Client: An arginine on one helix of my target meets four residues of my starting nanobody. The target is the MTTase N-terminal domain of tRNA-2-methylthio-N(6)-dimethylallyladenosine synthase.

Target sequence: GVFHIHTLGCQMNVHDSERIAGVLEANGYVPATEDQINDNDLDLLVLNTCAVRENAAERMYGTIGRFNRVKLVRPNLQIAVGGCMAQLDRKKIADTAPWVSAVFGTKNIEDLPKLLDQNRA

Starting nanobody: QVQLVESGGGVVQAGGSLRLSCAASGSTSFKYIMAWYRQAPGNVRRLVAAIESGTGVANYEDSVRGRFTISRDNAENTVSLQMNSLKPEDTAIYYCNVARFYAKTGDFYESWGQGTQVTVSS

Folding the sequences together gives this model.
């Protein structure tokens, strides 16, 4: 599938974003072209969260909540939430945001393709 | 910046129908989600129905499914909500909403109309 990775709340997680992209590419995903990003023609959107800034949790949950309406009209779009804040709040995210297709932490980036496959359908 | 103007609200007897319209003006060169929300007195604003521009894919809150139909007129740049089999509990201010997710930046843009009152009497 076609993917895009966006870092929420800070730009400091470039290394983790590169790891995520590498894992996805190794599993048959391809990065979105600029036209695909501009048209939101994605199969997977990865939100890479940051725990460093004040109100990071509030910002993360606010952004995740807004995606509920996107999933209503794009049910095939998978949304994955990862990064430092997802590592801390994994269960709470899964419990409060069922429209999120996968929640993964900094310690299990390699599990992302498996988590996405479990939620396909 | 998209400006939204709702119309079509009013008073109707239970079991009746109304058609709400929302005209969008401004830049609409990208895919976006148009939606209707409603707010009854003393309650939070709740999603009623949404439709994505371009694809025409629509979805509904369970309490209105089968009774309400959201549609978009691409030529007029309007979204409509056909409300059939109206019940007193449908009484609310109905708000038009437009939203766009920008995958490149992660930003979420939205704009709201001023609302139109729908009152369903027994």
């Amino acid at each position: 599938g076609v993917f895009h990775i966006h870092t929420l709340g800070c730009q400091m997680n470039v290394h983790d974003s590169e790891r995520i992209a590498g894992v996805l590419e190794a599993n048959g995903y391809v990065p979105a072209t600029e036209d695909q990003i501009n048209d939101n023609d994605l199969d997977l959107l990865v939100l890479n969260t940051c725990a460093v800034r004040e109100n990071a949790a509030e910002r993360m949950y606010g952004t995740i909540g807004r995606f509920n309406r996107v999933k209503l009209v794009r049910p095939n779009l998978q949304i994955a939430v990862g990064g430092c804040m997802a590592q801390l709040d994994r269960k709470k995210i899964a419990d409060t945001a069922p429209w999120v297709s996968a929640v993964f932490g900094t310690k299990n980036i390699e599990d992302l393709p498996k988590l996405l496959d479990q939620n396909r359908a | 910046q998209v400006q939204l103007v709702e119309s079509g609200g009013g008073v109707v007897q239970a079991g009746g129908s109304l058609r709400l319209s929302c005209a969008a003006s401004g830049s609409t060169s990208f895919k976006y989600i148009m939606a209707w929300y409603r707010q009854a007195p003393g309650n939070v604003r709740r999603l009623v129905a949404a439709i994505e521009s371009g694809t025409g894919v629509a979805n509904y809150e369970d309490s209105v499914r089968g009774r309400f139909t959201i549609s978009r007129d691409n030529a007029e740049n309007t979204v409509s909500l056909q409300m059939n089999s109206l019940k007193p509990e449908d009484t609310a201010i109905y708000y038009c909403n437009v939203a766009r997710f920008y995958a490149k930046t992660g930003d979420f843009y939205e704009s709201w109309g001023q609302g139109t009152q729908v009152t369903v009497s027994s």

Consultant: That is target R69, numbering sequentially along each chain rather than by an antibody scheme. Every structure and binding effect here is a model's prediction, not an experimental finding. Each mutant is made from, and compared with, the baseline, the best design so far.

Client: Binder V57, in CDR2, rests against target V73. Is V to T at position 57 a downgrade?

Consultant: No, essentially a lateral move in the predictions. Threonine, similar in shape, keeps that contact, and binder E110 gains a salt bridge to target R66. The baseline stays.

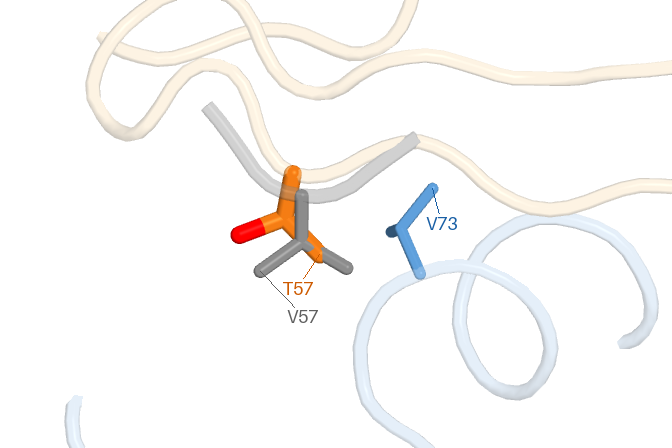
V to T at position 57 beside target V73, with the old side chain gray, the new one orange and target residues blue. Only one of the repeated predictions is pictured each time, with dashes for its possible hydrogen bonds; some don't hold up in repeat predictions, and the text doesn't count them.

Client: At that same contact, would V to M at position 57 bind better or worse?

Consultant: Neither; predicted binding is about the same. Methionine reaches target P75 as well as V73, but the extra contact seems to add little, so valine stays.

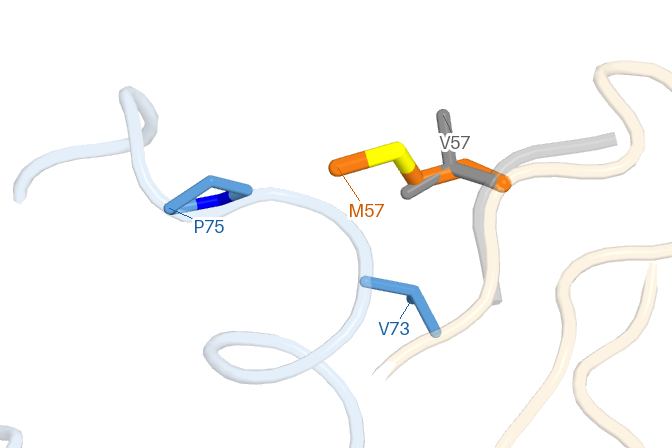
V to M at position 57, with target V73 and P75.

Client: In CDR3, F101 lies against target L45 and F67, and its backbone hydrogen-bonds to N40. What does F to L at position 101 do to engagement?

Consultant: No change is expected. Leucine keeps only the contact with target F67, which suggests a smaller hydrophobic residue can suffice. We keep phenylalanine.

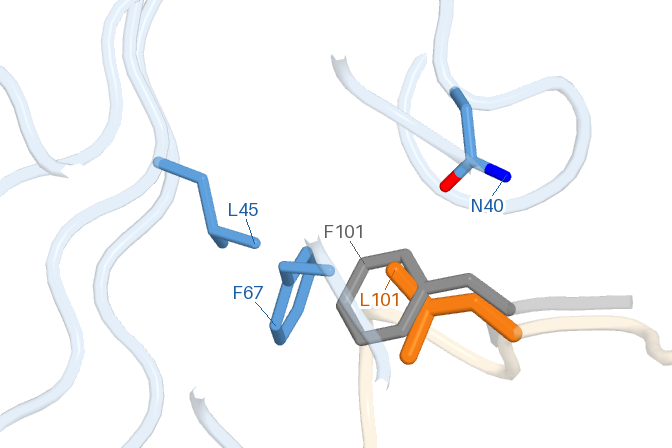
F to L at position 101, with target N40, L45 and F67.

Client: Its neighbor R100 just grazes target N38. Does R to G at position 100 undermine the baseline?

Consultant: Yes, it is predicted to, and the mutant has no reliable modelled placement on the target. So faint a contact hardly explains that; glycine may make CDR3 too flexible.

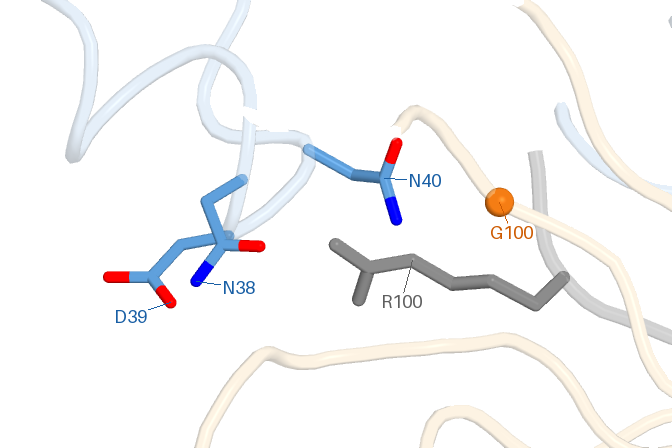
R to G at position 100, with target N38, D39 and N40.

Client: Consider A to S at position 50, A to V at 103 and T to D at 105. Binder A50 and T105 brush target V73 and H6 respectively, while A103 touches target I37 and bonds through its backbone to H4 and N40. Is the target held more firmly?

Consultant: No, less firmly by prediction, with no convincing bound arrangement. Valine might crowd the loop's close approach, but any of the three mutations could be responsible.

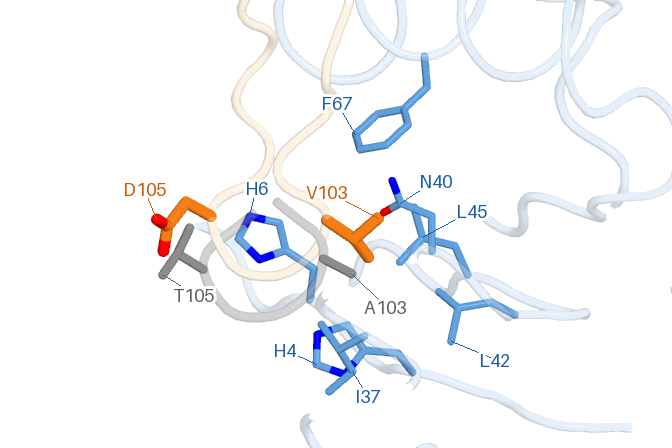
A to V at position 103 and T to D at 105, with target residues including H4, H6, I37 and N40.

Client: E52, in CDR2, contacts target V73 and forms a salt bridge with R74. Would E to D at position 52 outcompete the baseline?

Consultant: Yes, the predictions suggest it would, and it becomes the baseline. Aspartate keeps both interactions. Being one carbon shorter, it may give up less freedom of movement to make them.

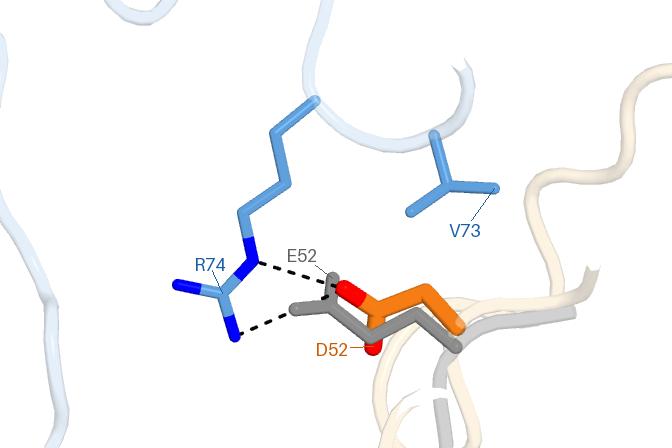
E to D at position 52, with target V73 and R74.

Client: In this baseline's CDR3, A103 makes backbone hydrogen bonds to target H4 and N40, T105 makes one to target H6, and G106 skims that histidine. Is A to L at position 103, with T to H at 105 and G to Y at 106, a downgrade?

Consultant: Yes, a predicted downgrade. Binder L103 now meets target H4, L45 and F67, its backbone bonding to H6 instead, and Y106 hydrogen-bonds to target T63. Binder H105 has no lasting contact, and K104 leaves target I37. The loop apparently settles less favorably, though no single mutation can be blamed.

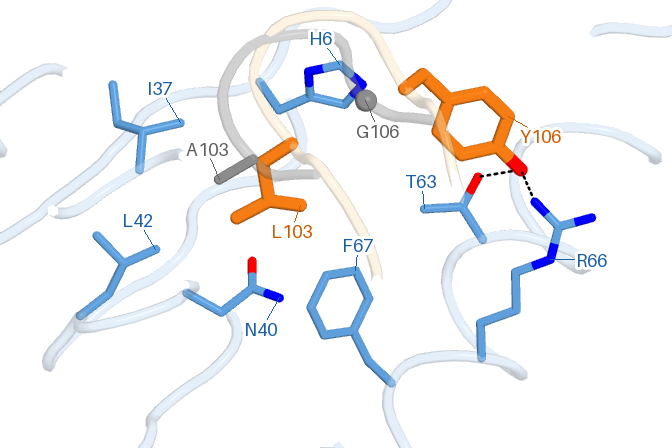
A to L at position 103 and G to Y at 106, with target residues including H6, N40, T63 and F67.

Client: N97, in CDR3, hydrogen-bonds to target R69. Would N to I at position 97 bind better or worse?

Consultant: Worse, as modelled. Isoleucine makes no steady contact, although binder L47 picks up target L72. A branched, nonpolar side chain probably makes a poor neighbor for the arginine's charged tip.

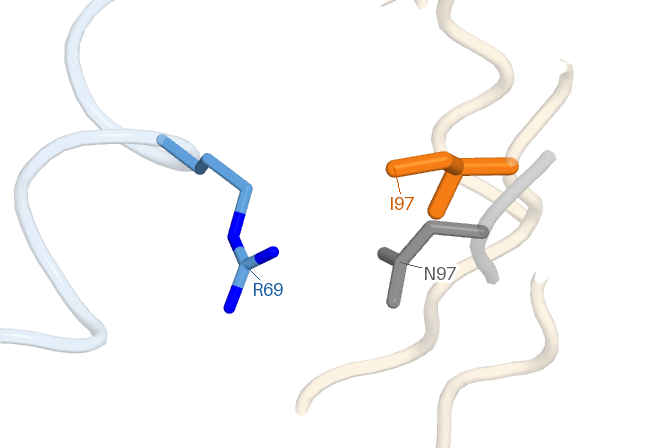
N to I at position 97, with target R69.

Client: Binder D52 touches target V73 and pairs with R74. How does D to L at position 52 affect engagement?

Consultant: Weaker engagement is expected. Leucine keeps the V73 contact without the salt bridge. Binder L47 and A99 gain contacts, but R100 loses its hydrogen bond to the backbone of target N38. A greasy group likely suits the space beside R74 poorly.

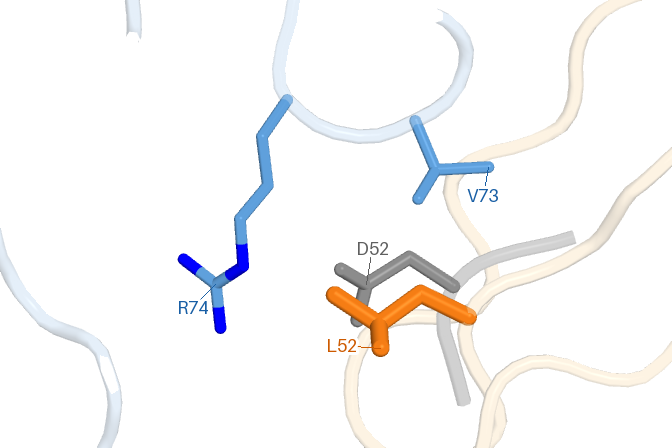
D to L at position 52, with target V73 and R74.

Client: I51, in CDR2, hardly reaches target V73. Does I to V at position 51 undermine the baseline?

Consultant: No, it is predicted to keep pace, and isoleucine stays. Valine is equally peripheral and probably fills the same hydrophobic role, although framework Y37 loses its hydrogen bond to target R69.

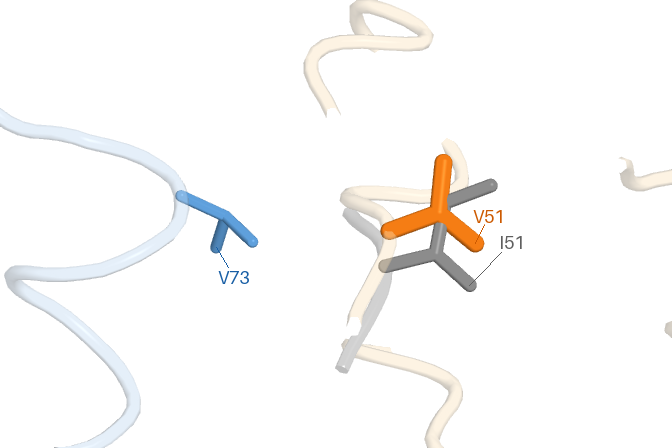
I to V at position 51, with target V73.

Client: Take D to E at position 52, S to G at 53 and A to V at 103. Binder D52 meets target V73 and R74, S53 has no stable partner, and A103 bonds to target H4 and N40. Is the target bound more firmly?

Consultant: No, less firmly in the model. Binder E52 keeps both contacts and G53 makes none. V103 presses against target H4, I37, N40 and L42 but lacks the backbone bonds, and several contacts shift elsewhere. Glutamate alone already ranks below aspartate, so valine's share is uncertain.

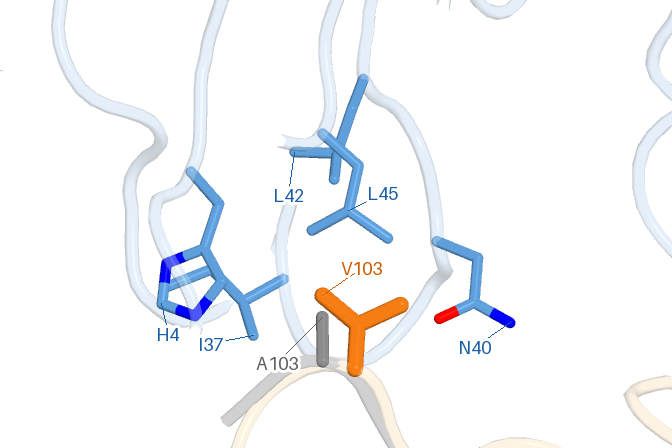
A to V at position 103, with target H4, I37, N40, L42 and L45.

Client: E110, in CDR3, forms a salt bridge with target R69. Should E to I at position 110 count as a downgrade?

Consultant: No, the prediction is a lateral move, and glutamate stays. Isoleucine only brushes target R66 and R69, and binder K104 slips off target I37. The salt bridge may barely repay the cost of taking its charges out of water.

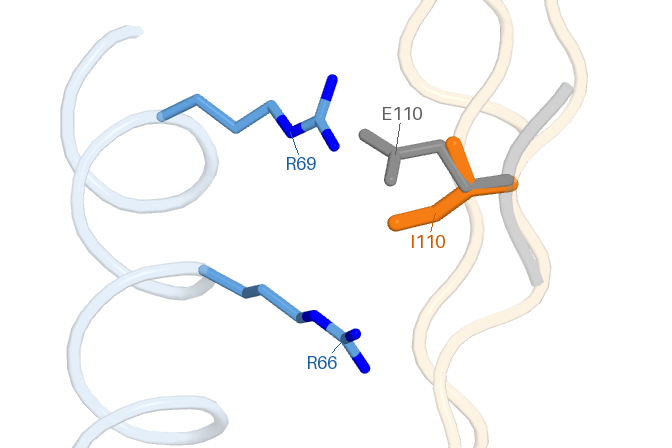
E to I at position 110, with target R66 and R69.

Client: Back beside target V73 and the salt bridge to R74, would D to N at position 52 bind better or worse?

Consultant: Neither; computed binding is about the same, so aspartate remains. Asparagine keeps the V73 contact and loses the bridge. Since glutamate and leucine both trail aspartate, being short and polar seems to matter more than charge.

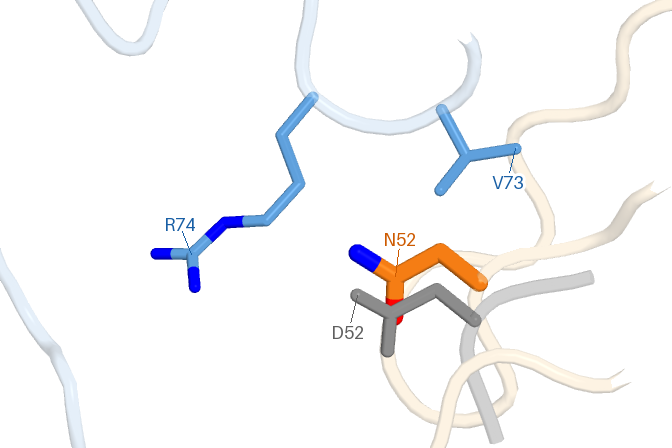
D to N at position 52, with target V73 and R74.

Client: Binder G106 only skims target H6. What follows for engagement from G to S at position 106?

Consultant: Probably no change, the model says. Serine settles against H6, but perhaps buries too little surface to matter. The baseline holds.

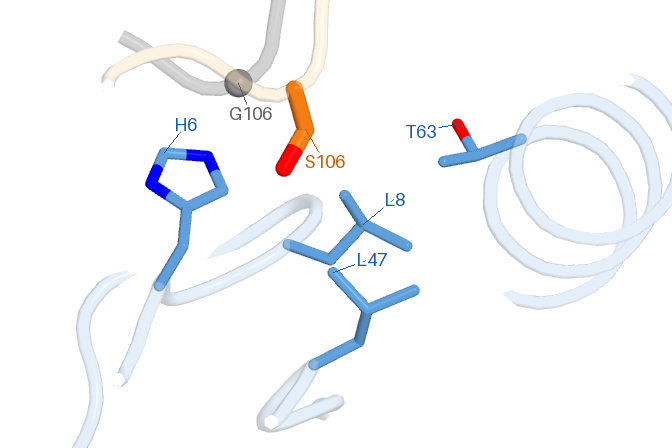
G to S at position 106, with target H6, L8, L47 and T63.

Client: Given binder I51's marginal contact with target V73, does I to E at position 51 undermine the baseline?

Consultant: Yes, it is predicted to. Glutamate is just as marginal, while binder F108 loses target V70. The effect may be indirect: this position usually faces into the nanobody fold, where a charge is costly.

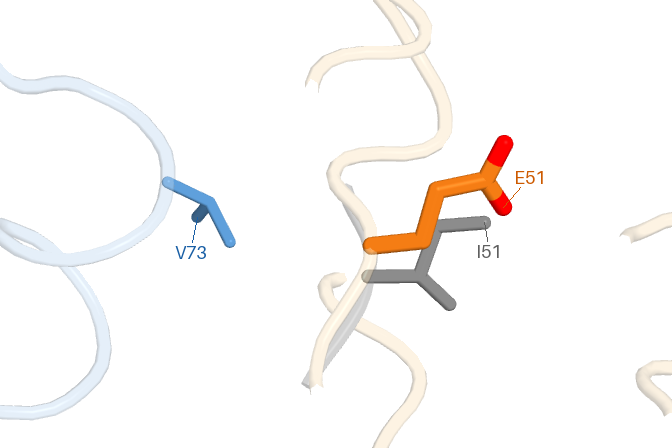
I to E at position 51, with target V73.

Client: Now combine I to K at position 51, F to I at 101 and F to Y at 108. Binder I51 grazes target V73, F101 meets target N40, L45 and F67, and F108 covers target R66, F67 and V70. Is the grip firmer?

Consultant: No, it is modelled as less firm. Binder K51 remains peripheral, I101 keeps its backbone bond while shifting onto target R66, F67 and V70, and Y108 retains only R66. Binder A99 and A103 gain contacts, while N59 stops leaning on target L72. Charge at 51 or altered aromatic packing could be responsible.

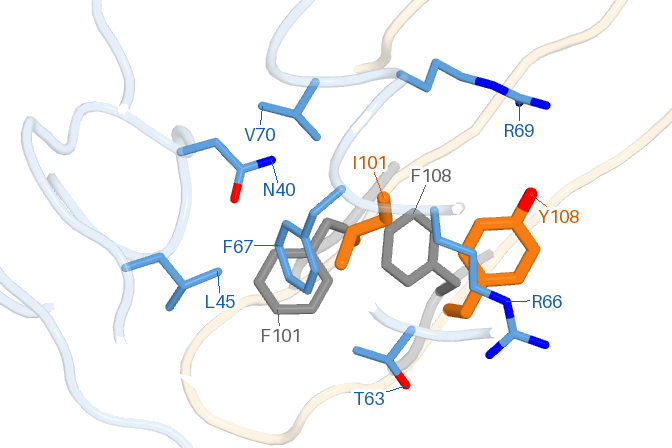
F to I at position 101 and F to Y at 108, with target residues including N40, R66, F67 and V70.

Client: A99, in CDR3, scarcely reaches target R69 in the baseline. Would A to M at position 99 outcompete it?

Consultant: Yes, plausibly, according to the predictions, and this is the new baseline. Methionine lies against target R69 and V70, its flexible chain probably filling space along the arginine's hydrocarbon stem. That apparently outweighs binder N97 losing its bond to R69 and F108 losing V70.

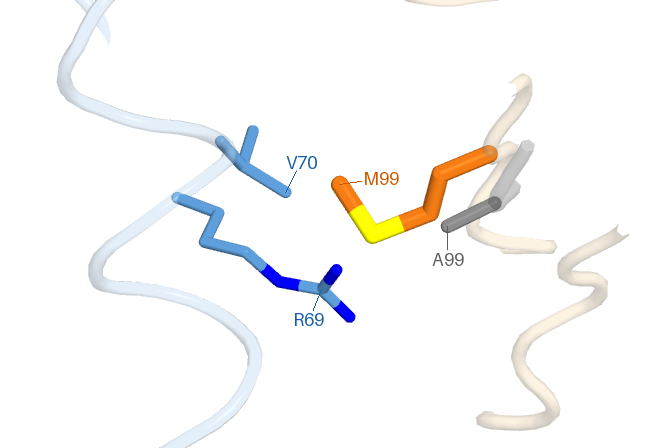
A to M at position 99, with target R69 and V70.

Client: What about S to L at position 29, K to R at 104 and G to L at 106? S29, in CDR1, has no steady contact, K104 pairs with target E34 and touches I37, and G106 brushes target H6. Is the target bound more firmly?

Consultant: Yes, more firmly by prediction, and all three carry forward. Binder L106 nestles among target H6, L47, T63 and F67. R104 keeps lysine's contacts and adds a backbone bond to target H6, while A103 loses its bond to target H4. Binder L29 still has no partner. Filling the patch at 106 is a likely contributor, but no mutant isolates it.

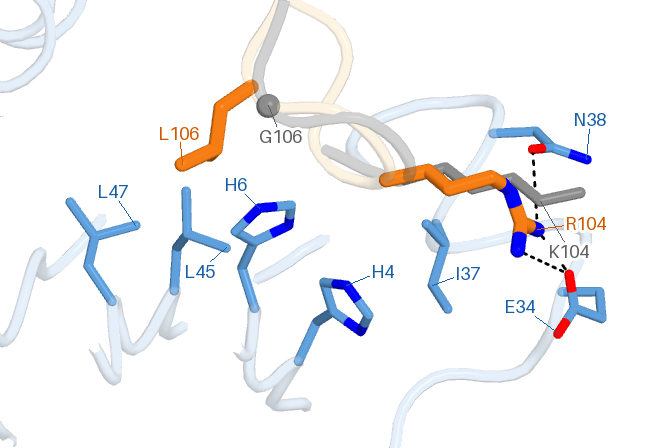
K to R at position 104 and G to L at 106, with target residues including H6, E34, I37 and L47.

Client: Which design is best overall?

Consultant: That one, predicted to bind far better than the start. It carries S to L at position 29, E to D at 52, A to M at 99, K to R at 104 and G to L at 106.

Final sequence: QVQLVESGGGVVQAGGSLRLSCAASGSTLFKYIMAWYRQAPGNVRRLVAAIDSGTGVANYEDSVRGRFTISRDNAENTVSLQMNSLKPEDTAIYYCNVMRFYARTLDFYESWGQGTQVTVSS

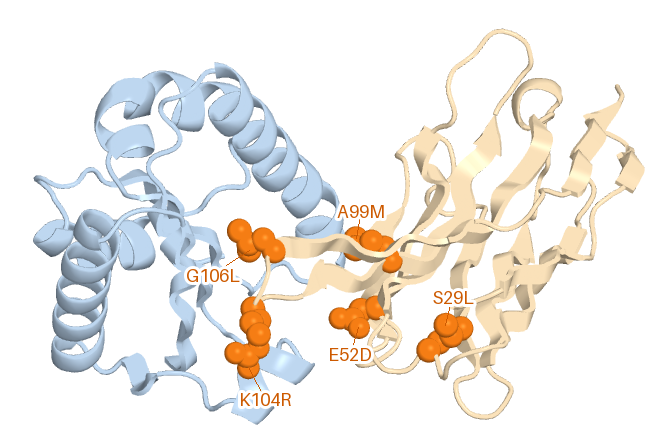
The whole final complex, with the target pale blue, the binder pale orange and side chains that differ from the start as orange spheres.

Client: So what does this target want from a binder?

Consultant: Along its arginine-bearing helix, the predictions favor a short polar residue at binder position 52, beside target V73 and R74, and methionine at 99, against R69 and V70. They prefer asparagine to isoleucine at 97, whose hydrogen bond to R69 returns in the final model.

CDR3 carries most of the remaining interface. In the favored design, hydrophobic F101, L106 and F108 surround target F67, positive R104 faces target E34, and the loop's backbone bonds to target N40 and H6. Positions 57 and 110 tolerate the substitutions tried.

The predictions disfavor glycine at 100, leucine at 52 and glutamate in place of a hydrophobic residue at 51. They also lean toward keeping 103 small: every mutant enlarging it fares worse, although each carries other mutations too.